# Replacements in a minibinder against a JmjC domain-containing protein

A tryptophan stood out among the strand residues of this site, which continued through leucines, isoleucines and a phenylalanine to an arginine-bearing tail. The target was a JmjC domain-containing protein from Thermotogaceae, and the binder was a 67-residue minibinder that faced it with four strands. Nothing was measured at the bench: structures and effects on binding alike were computed.

Target sequence: MDEPIKMSSAEKLTPLIEGLQARKIKFESPSVGKAEIHRDWHDLYVVLEGRAKVQLGELSGQIDEVSVGELRSNEMKVEQEIELTEGDILLIPAGVAHRTIVDSFYLQWVFKIPRVRG

Starting binder sequence: SIDDDPRFELLFEKDFPADPGDIASATVKLYRDRETGLYYLVVDYFDADTGEFLERYIFAFDDSANQ

Folding the sequences together gives this model.
Amino acid sequence: MDEPIKMSSAEKLTPLIEGLQARKIKFESPSVGKAEIHRDWHDLYVVLEGRAKVQLGELSGQIDEVSVGELRSNEMKVEQEIELTEGDILLIPAGVAHRTIVDSFYLQWVFKIPRVRG
Amino acid sequence: SIDDDPRFELLFEKDFPADPGDIASATVKLYRDRETGLYYLVVDYFDADTGEFLERYIFAFDDSANQ
Repeated sequence: MDEPIKMSSAEKLTPLIEGLQARKIKFESPSVGKAEIHRDWHDLYVVLEGRAKVQLGELSGQIDEVSVGELRSNEMKVEQEIELTEGDILLIPAGVAHRTIVDSFYLQWVFKIPRVRG
Repeated sequence: SIDDDPRFELLFEKDFPADPGDIASATVKLYRDRETGLYYLVVDYFDADTGEFLERYIFAFDDSANQ
């Protein structure tokens, strides 16, 4: 490492790039996530323990925009289903509908990687 | 540089080209430090028009339940 790079919380991002965040998420019981779209950032999952299924596709039924660029629905058209286990990495591009299904235990990092829009 | 140092194992790399309306593209990399076991997420942003480097963000994290 030739020069130090500031490693600060997402709240200290420059005006050009905001919302870059990281969260560790644990599920300890069965869960079916609500289907959602993030228009303004990409999600990167890094699986630490357990297993889950992620369904990818398009939202259907009643679609609610719960905040700017954040869409949710109880229903989606599933075009792909991916099983995740420890060590797997899944990238979900902005605009792709997804939901996570957990049968028992699942632990992951989620990184929100903003698009930078004009 | 983390990009050229064999201490760091590249686990994932993806480029996100700029879409219409974006002012930057992004390259996302995930490294594991072979010596400490820490993970490093590296996000580079580049100007959508010129391709010039704008800024690099690095998050260091581990796999503990409390982080």

Each step was made from the running best, initially this starting design, and compared with it.

## Step 1: Ala24→Ile

The binder with Ala24→Ile scored below the running best. Alanine, on strand 2, had rested against target Val116. The variant could not be placed reliably, so crowding by the branched side chain was only a possibility.

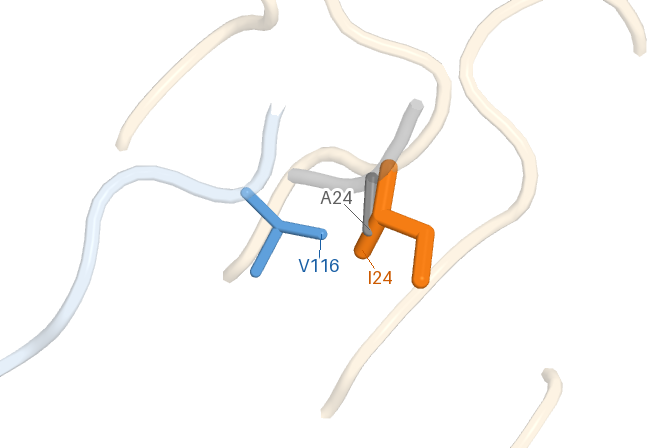
Ala24→Ile beside target Val116, with the old side chain gray, the new one orange and the target's residues blue. Here and below, any dashes link polar atoms that lie close in one sampled model; the discussion ignores those that don't recur across predictions.

## Step 2: Ser1→Thr

Ser1→Thr scored about level with the running best and was not kept. The N-terminal serine had only grazed target Asp2, and threonine found no lasting partner. Binder Gln67 settled against target Lys24, to no evident benefit.

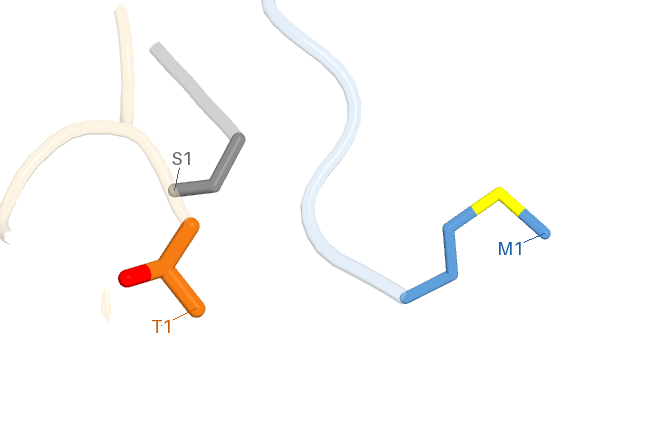
Ser1→Thr, shown with target Met1.

## Step 3: Tyr45→Leu

Tyr45→Leu was expected to hurt badly. From strand 3, the tyrosine had packed against target Ile17 and Val116 and hydrogen-bonded to the backbone of Pro114. Leucine is shorter and has no hydroxyl, which probably explained the loss, though no dependable pose emerged.

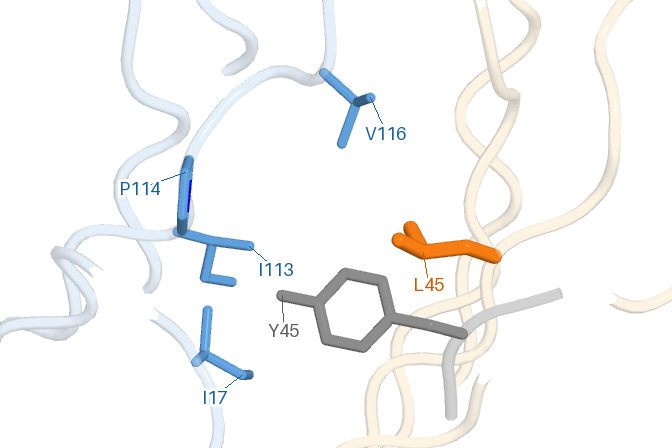
Tyr45→Leu among target Ile17, Ile113, Pro114 and Val116.

## Step 4: Lys14→Val and Tyr45→Trp

Together, Lys14→Val and Tyr45→Trp scored below the running best. The lysine, on strand 1, had lain against target Leu91. Valine has less reach, and tryptophan cannot put a donor exactly where tyrosine does. With the binder's placement uncertain, neither replacement could be singled out.

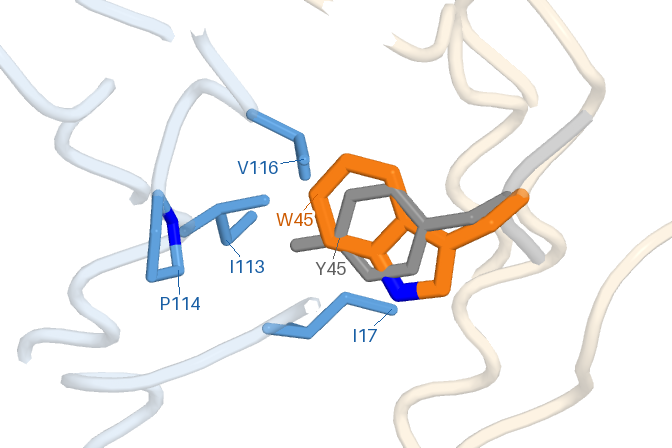
Tyr45→Trp near target Ile17, Ile113, Pro114 and Val116, with the variant laid onto the earlier pose.

## Step 5: Asp22→Arg

With Asp22→Arg, the design fell far below the running best. This loop aspartate had formed a salt bridge with target Arg115. Reversing the charge presumably turned attraction into repulsion beside a tail that also carried Arg117, but the new contacts could not be assigned.

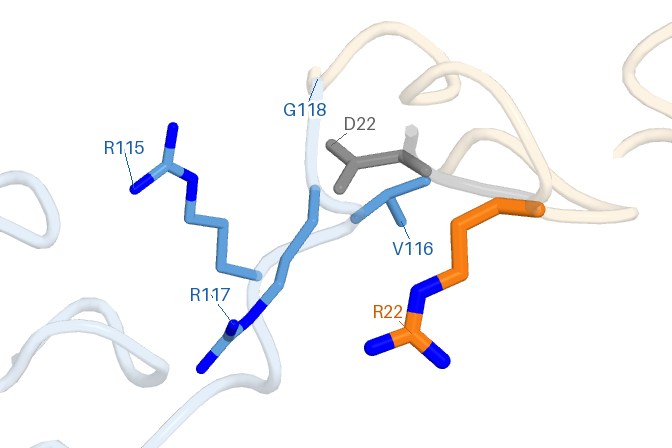
Asp22→Arg beside target Arg115, Val116, Arg117 and Gly118.

## Step 6: Val28→Trp and Gln67→Phe

The pair Val28→Trp and Gln67→Phe was expected to hurt. The valine, on strand 2, had met target Ile113, while the C-terminal glutamine only brushed target Lys24. Tryptophan may have been too bulky there, although two replacements and an unresolved pose left the cause open.

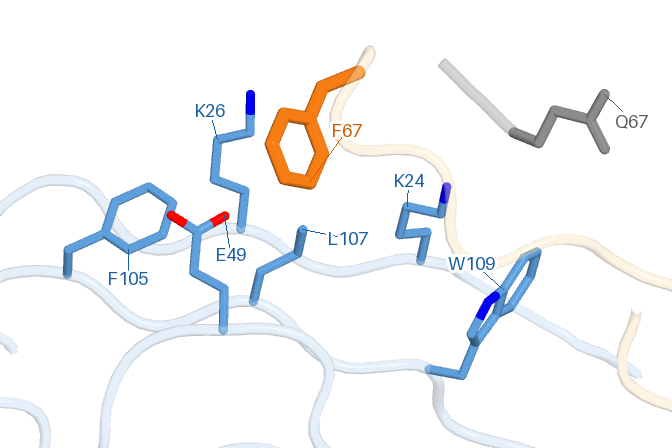
Gln67→Phe near target Lys24, Glu49, Leu107 and Trp109, with the variant laid onto the earlier pose.

## Step 7: Phe16→Tyr and Ile23→Arg

Combining Phe16→Tyr with Ile23→Arg put the design below the running best. The phenylalanine, on strand 1, had touched target His42 and Leu91. The loop isoleucine had packed against target Val116 and Arg117, sharing a backbone hydrogen bond with Val116. Both replacements added polarity at packing positions, so either could have been responsible, and no trustworthy pose was available.

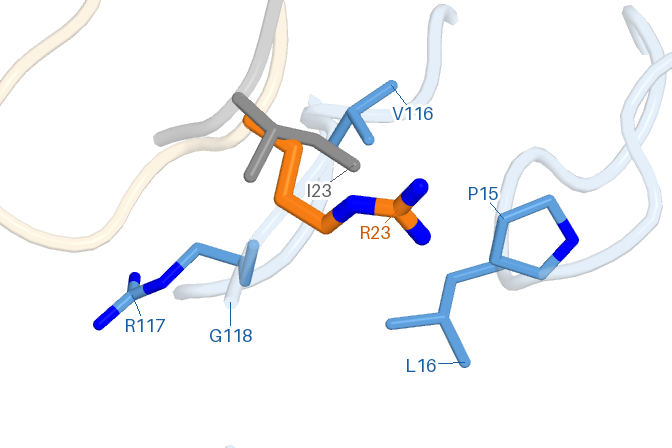
Ile23→Arg with target Pro15, Leu16, Val116, Arg117 and Gly118.

## Step 8: Tyr39→Met and Tyr57→Leu

Tyr39→Met with Tyr57→Leu scored far above the running best, and both were carried forward. Position 39, on strand 3, had no stable target contact before or after. On strand 4, Tyr57 had touched target Ile17 and Leu20, whereas leucine met Leu20 and Pro114.

The binder shifted, bringing its Leu41 onto target Ile113, its Tyr45 onto target Pro114 and its Glu55 onto target Ile17, while its Ser64 lost a backbone hydrogen bond to target Lys24. The smaller leucine may have let the sheet seat more closely, but neither replacement was tried alone.

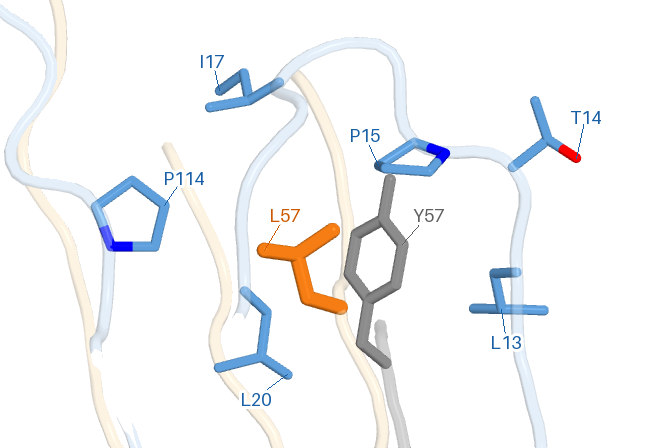
Tyr57→Leu among target Leu13, Ile17, Leu20 and Pro114.

## Step 9: Tyr45→Met

Tyr45→Met scored far below the new running best. The tyrosine had by then packed against target Ile17, Pro114 and Val116 while keeping its hydrogen bond. Flexible methionine offered neither ring nor hydroxyl, a likely reason that the variant found no well-defined placement.

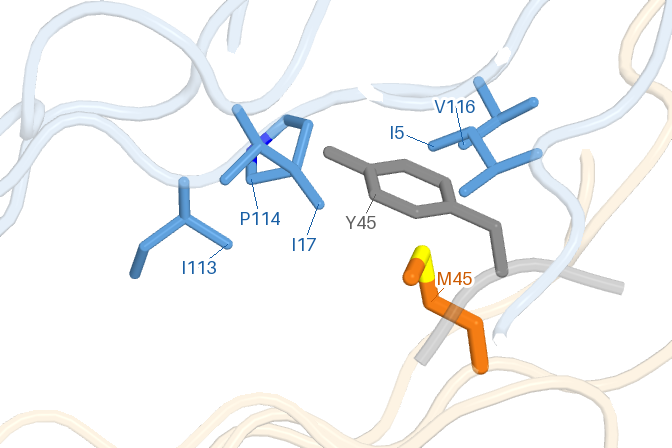
Tyr45→Met with target Ile5, Ile17, Ile113, Pro114 and Val116.

## Step 10: Asp19→Arg

The replacement Asp19→Arg was expected to hurt. This loop position lost its salt bridge to target Arg115. The new arginine hydrogen-bonded to the backbone of target Ala94 and lay against Ala94 and Arg115, but these gains apparently did not offset having two positive charges close together. Binder Asp62 also lost its backbone hydrogen bond to target Trp109.

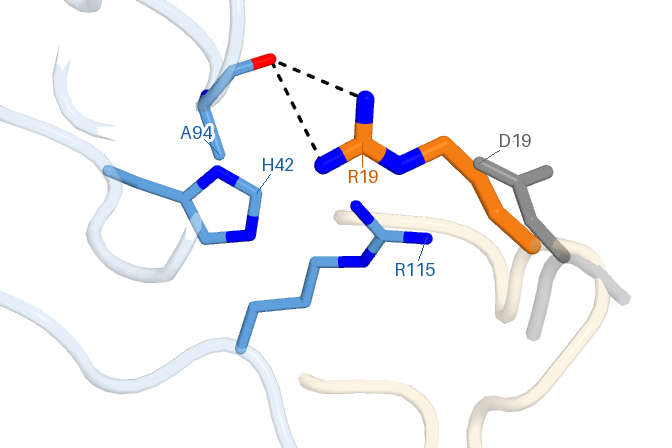
Asp19→Arg near target His42, Ala94 and Arg115.

## Step 11: Phe61→Leu

Phe61→Leu dropped the design far below the running best. From strand 4, the ring had spanned target Val46, Trp109 and Phe111, and leucine kept only the two aromatics. As the pose shifted, binder Leu30 and Met39 reached target Val46, but binder Tyr45 lost its packing against target Pro114. Covering the valine from elsewhere seemed a poor substitute for the ring.

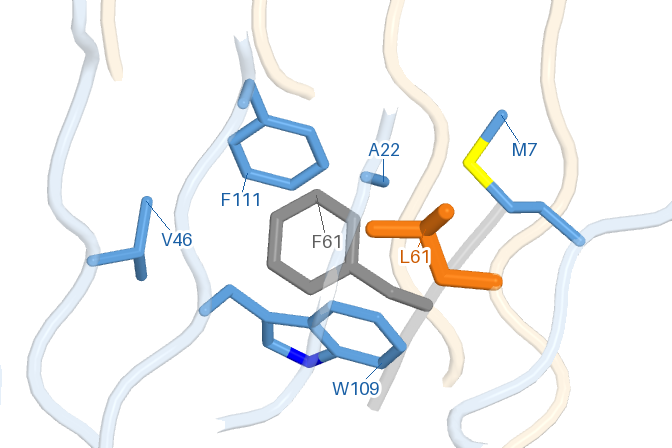
Phe61→Leu with target Val46, Trp109 and Phe111.

## Step 12: Tyr45→Ile

Tyr45→Ile was expected to hurt greatly. An isoleucine side chain cannot hydrogen-bond to target Pro114, and it probably could not span target Ile17 and Val116 as the ring had. As with leucine and methionine, the binder's position remained uncertain.

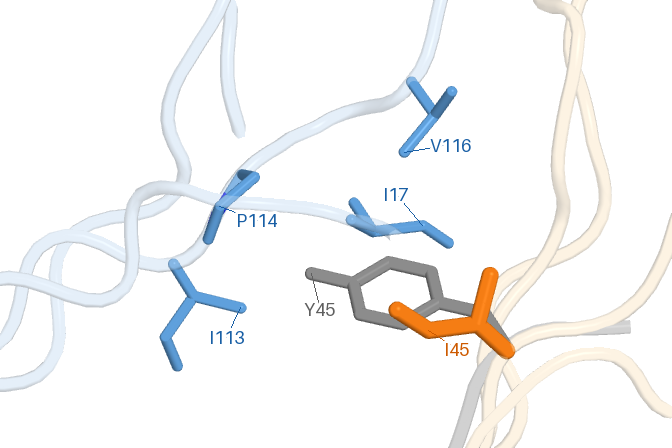
Tyr45→Ile near target Ile17, Ile113, Pro114 and Val116, with the variant laid onto the earlier pose.

## Step 13: Lys14→Val

On its own, Lys14→Val scored far below the running best. Valine touched target Leu44 instead of Leu91, and the binder moved. Its Phe12, Phe16 and Leu30 lost target Leu91, Pro93 and Ile89 respectively, although its Asp63 gained a salt bridge with target Lys24. Lysine's long hydrocarbon stem seemed to have served as a packing surface that valine could not replace.

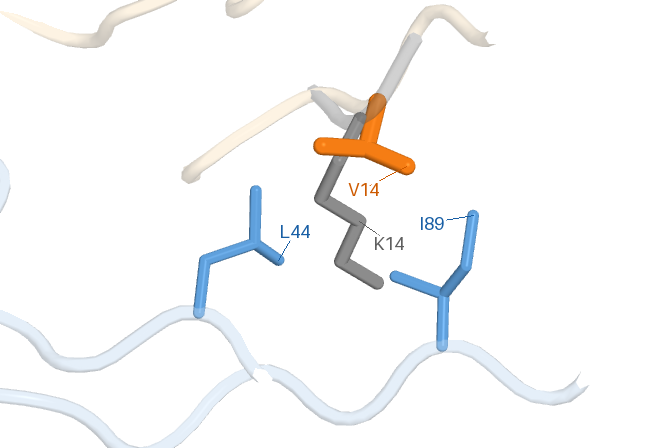
Lys14→Val near target Leu44 and Ile89, with the old binder laid onto the new pose.

## Step 14: Phe61→Ile

The Phe61→Ile variant came in far below the running best. Like leucine, isoleucine retained target Trp109 and Phe111 but missed Val46. Binder Phe59 and Asp62 also lost their contacts with target Trp109, again suggesting that this patch suited a broad, flat ring.

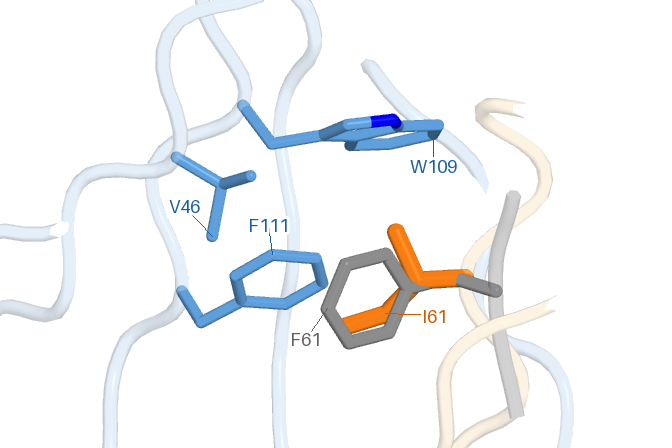
Phe61→Ile with target Val46, Trp109 and Phe111.

## Step 15: Asp19→Met and Phe61→Val

Asp19→Met and Phe61→Val were jointly expected to hurt. The binder took a different pose, in which methionine lay against target His42, Leu91 and Pro93, and valine against target Ala22 and Trp109. Position 19 had given up its salt bridge and position 61 its ring, and the two costs could not be separated.

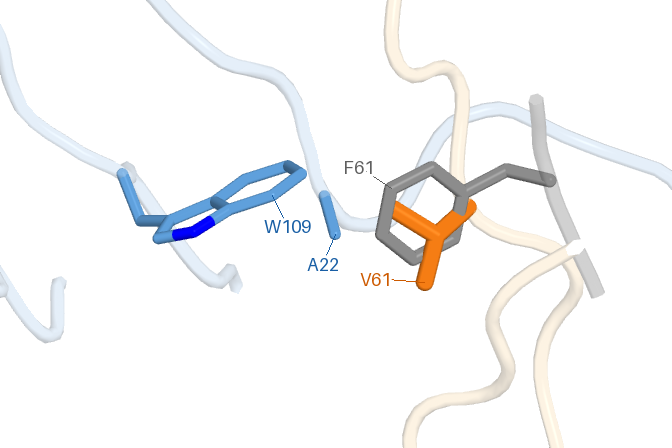
Phe61→Val near target Ala22 and Trp109, with the old binder laid onto the new pose.

## Step 16: Ala24→Phe

Ala24→Phe scored below the running best. The ring kept alanine's contact with target Val116 and added Ile17, so the contacts did not explain the result. Both larger side chains tried here had fared worse than alanine.

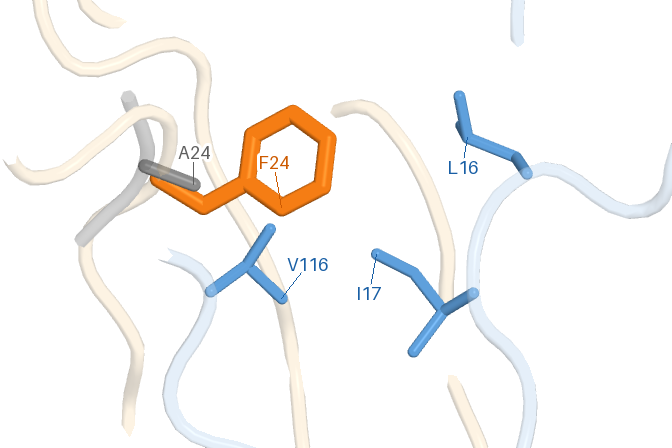
Ala24→Phe beside target Leu16, Ile17 and Val116.

## Step 17: Phe59→Leu

Phe59→Leu was expected to help, and the variant became the running best. On strand 4, phenylalanine had touched target Ala22, Trp109 and Phe111. In a shifted pose, leucine kept Phe111 and exchanged the other two for target Leu20. It may simply have fitted that hydrophobic surface more comfortably.

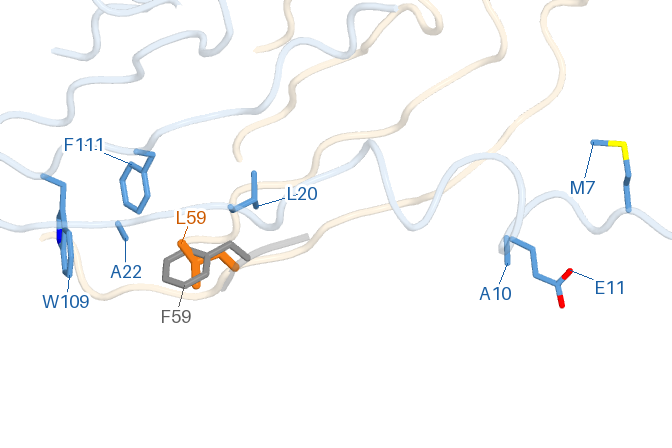
Phe59→Leu among target Leu20, Ala22, Trp109 and Phe111.

## Step 18: Phe16→Ile

Phe16→Ile scored above the running best and was kept. Isoleucine held target His42 and Leu91 but let go of Pro93. Meanwhile binder Phe12 gained target Leu44 and Ile89, and binder Leu30 also reached Leu44. The smaller side chain perhaps let these residues settle closer.

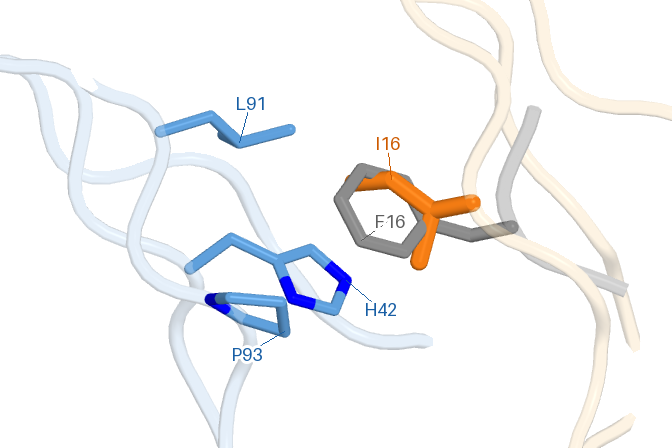
Phe16→Ile beside target His42, Leu91 and Pro93.

## The overall best and what the target favored

The overall best carried Phe16→Ile, Tyr39→Met, Tyr57→Leu and Phe59→Leu. It scored far above the start, and its interface was predicted with confidence.

Final binder sequence: SIDDDPRFELLFEKDIPADPGDIASATVKLYRDRETGLMYLVVDYFDADTGEFLERLILAFDDSANQ

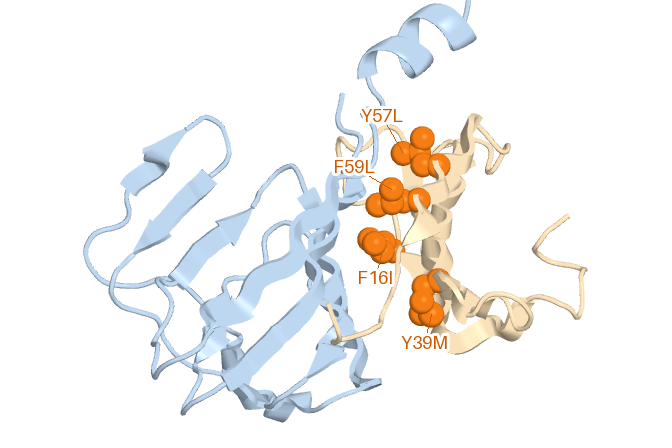
The whole final complex, with the target pale blue, the binder pale orange and the side chains that differ from the start as orange spheres.

The predictions favored two aromatic anchors on the binder: Tyr45, packed among target Ile17, Pro114 and Val116 and hydrogen-bonded to the Pro114 backbone, and Phe61, spanning target Val46, Trp109 and Phe111. Elsewhere they preferred aliphatic side chains to rings, with binder Ile16 against target His42 and Leu91, and binder Leu59 against target Leu20 and Phe111. Binder Leu57 fitted that pattern, though it was only introduced alongside Met39.

They also favored acids at binder positions 19 and 22 to pair with target Arg115, a long side chain such as lysine at binder position 14 to reach target Leu91, and a small one at binder position 24. The replacements to avoid, on these predictions, were those that removed either anchoring ring, put positive charge beside target Arg115, shortened binder Lys14 or enlarged binder Ala24.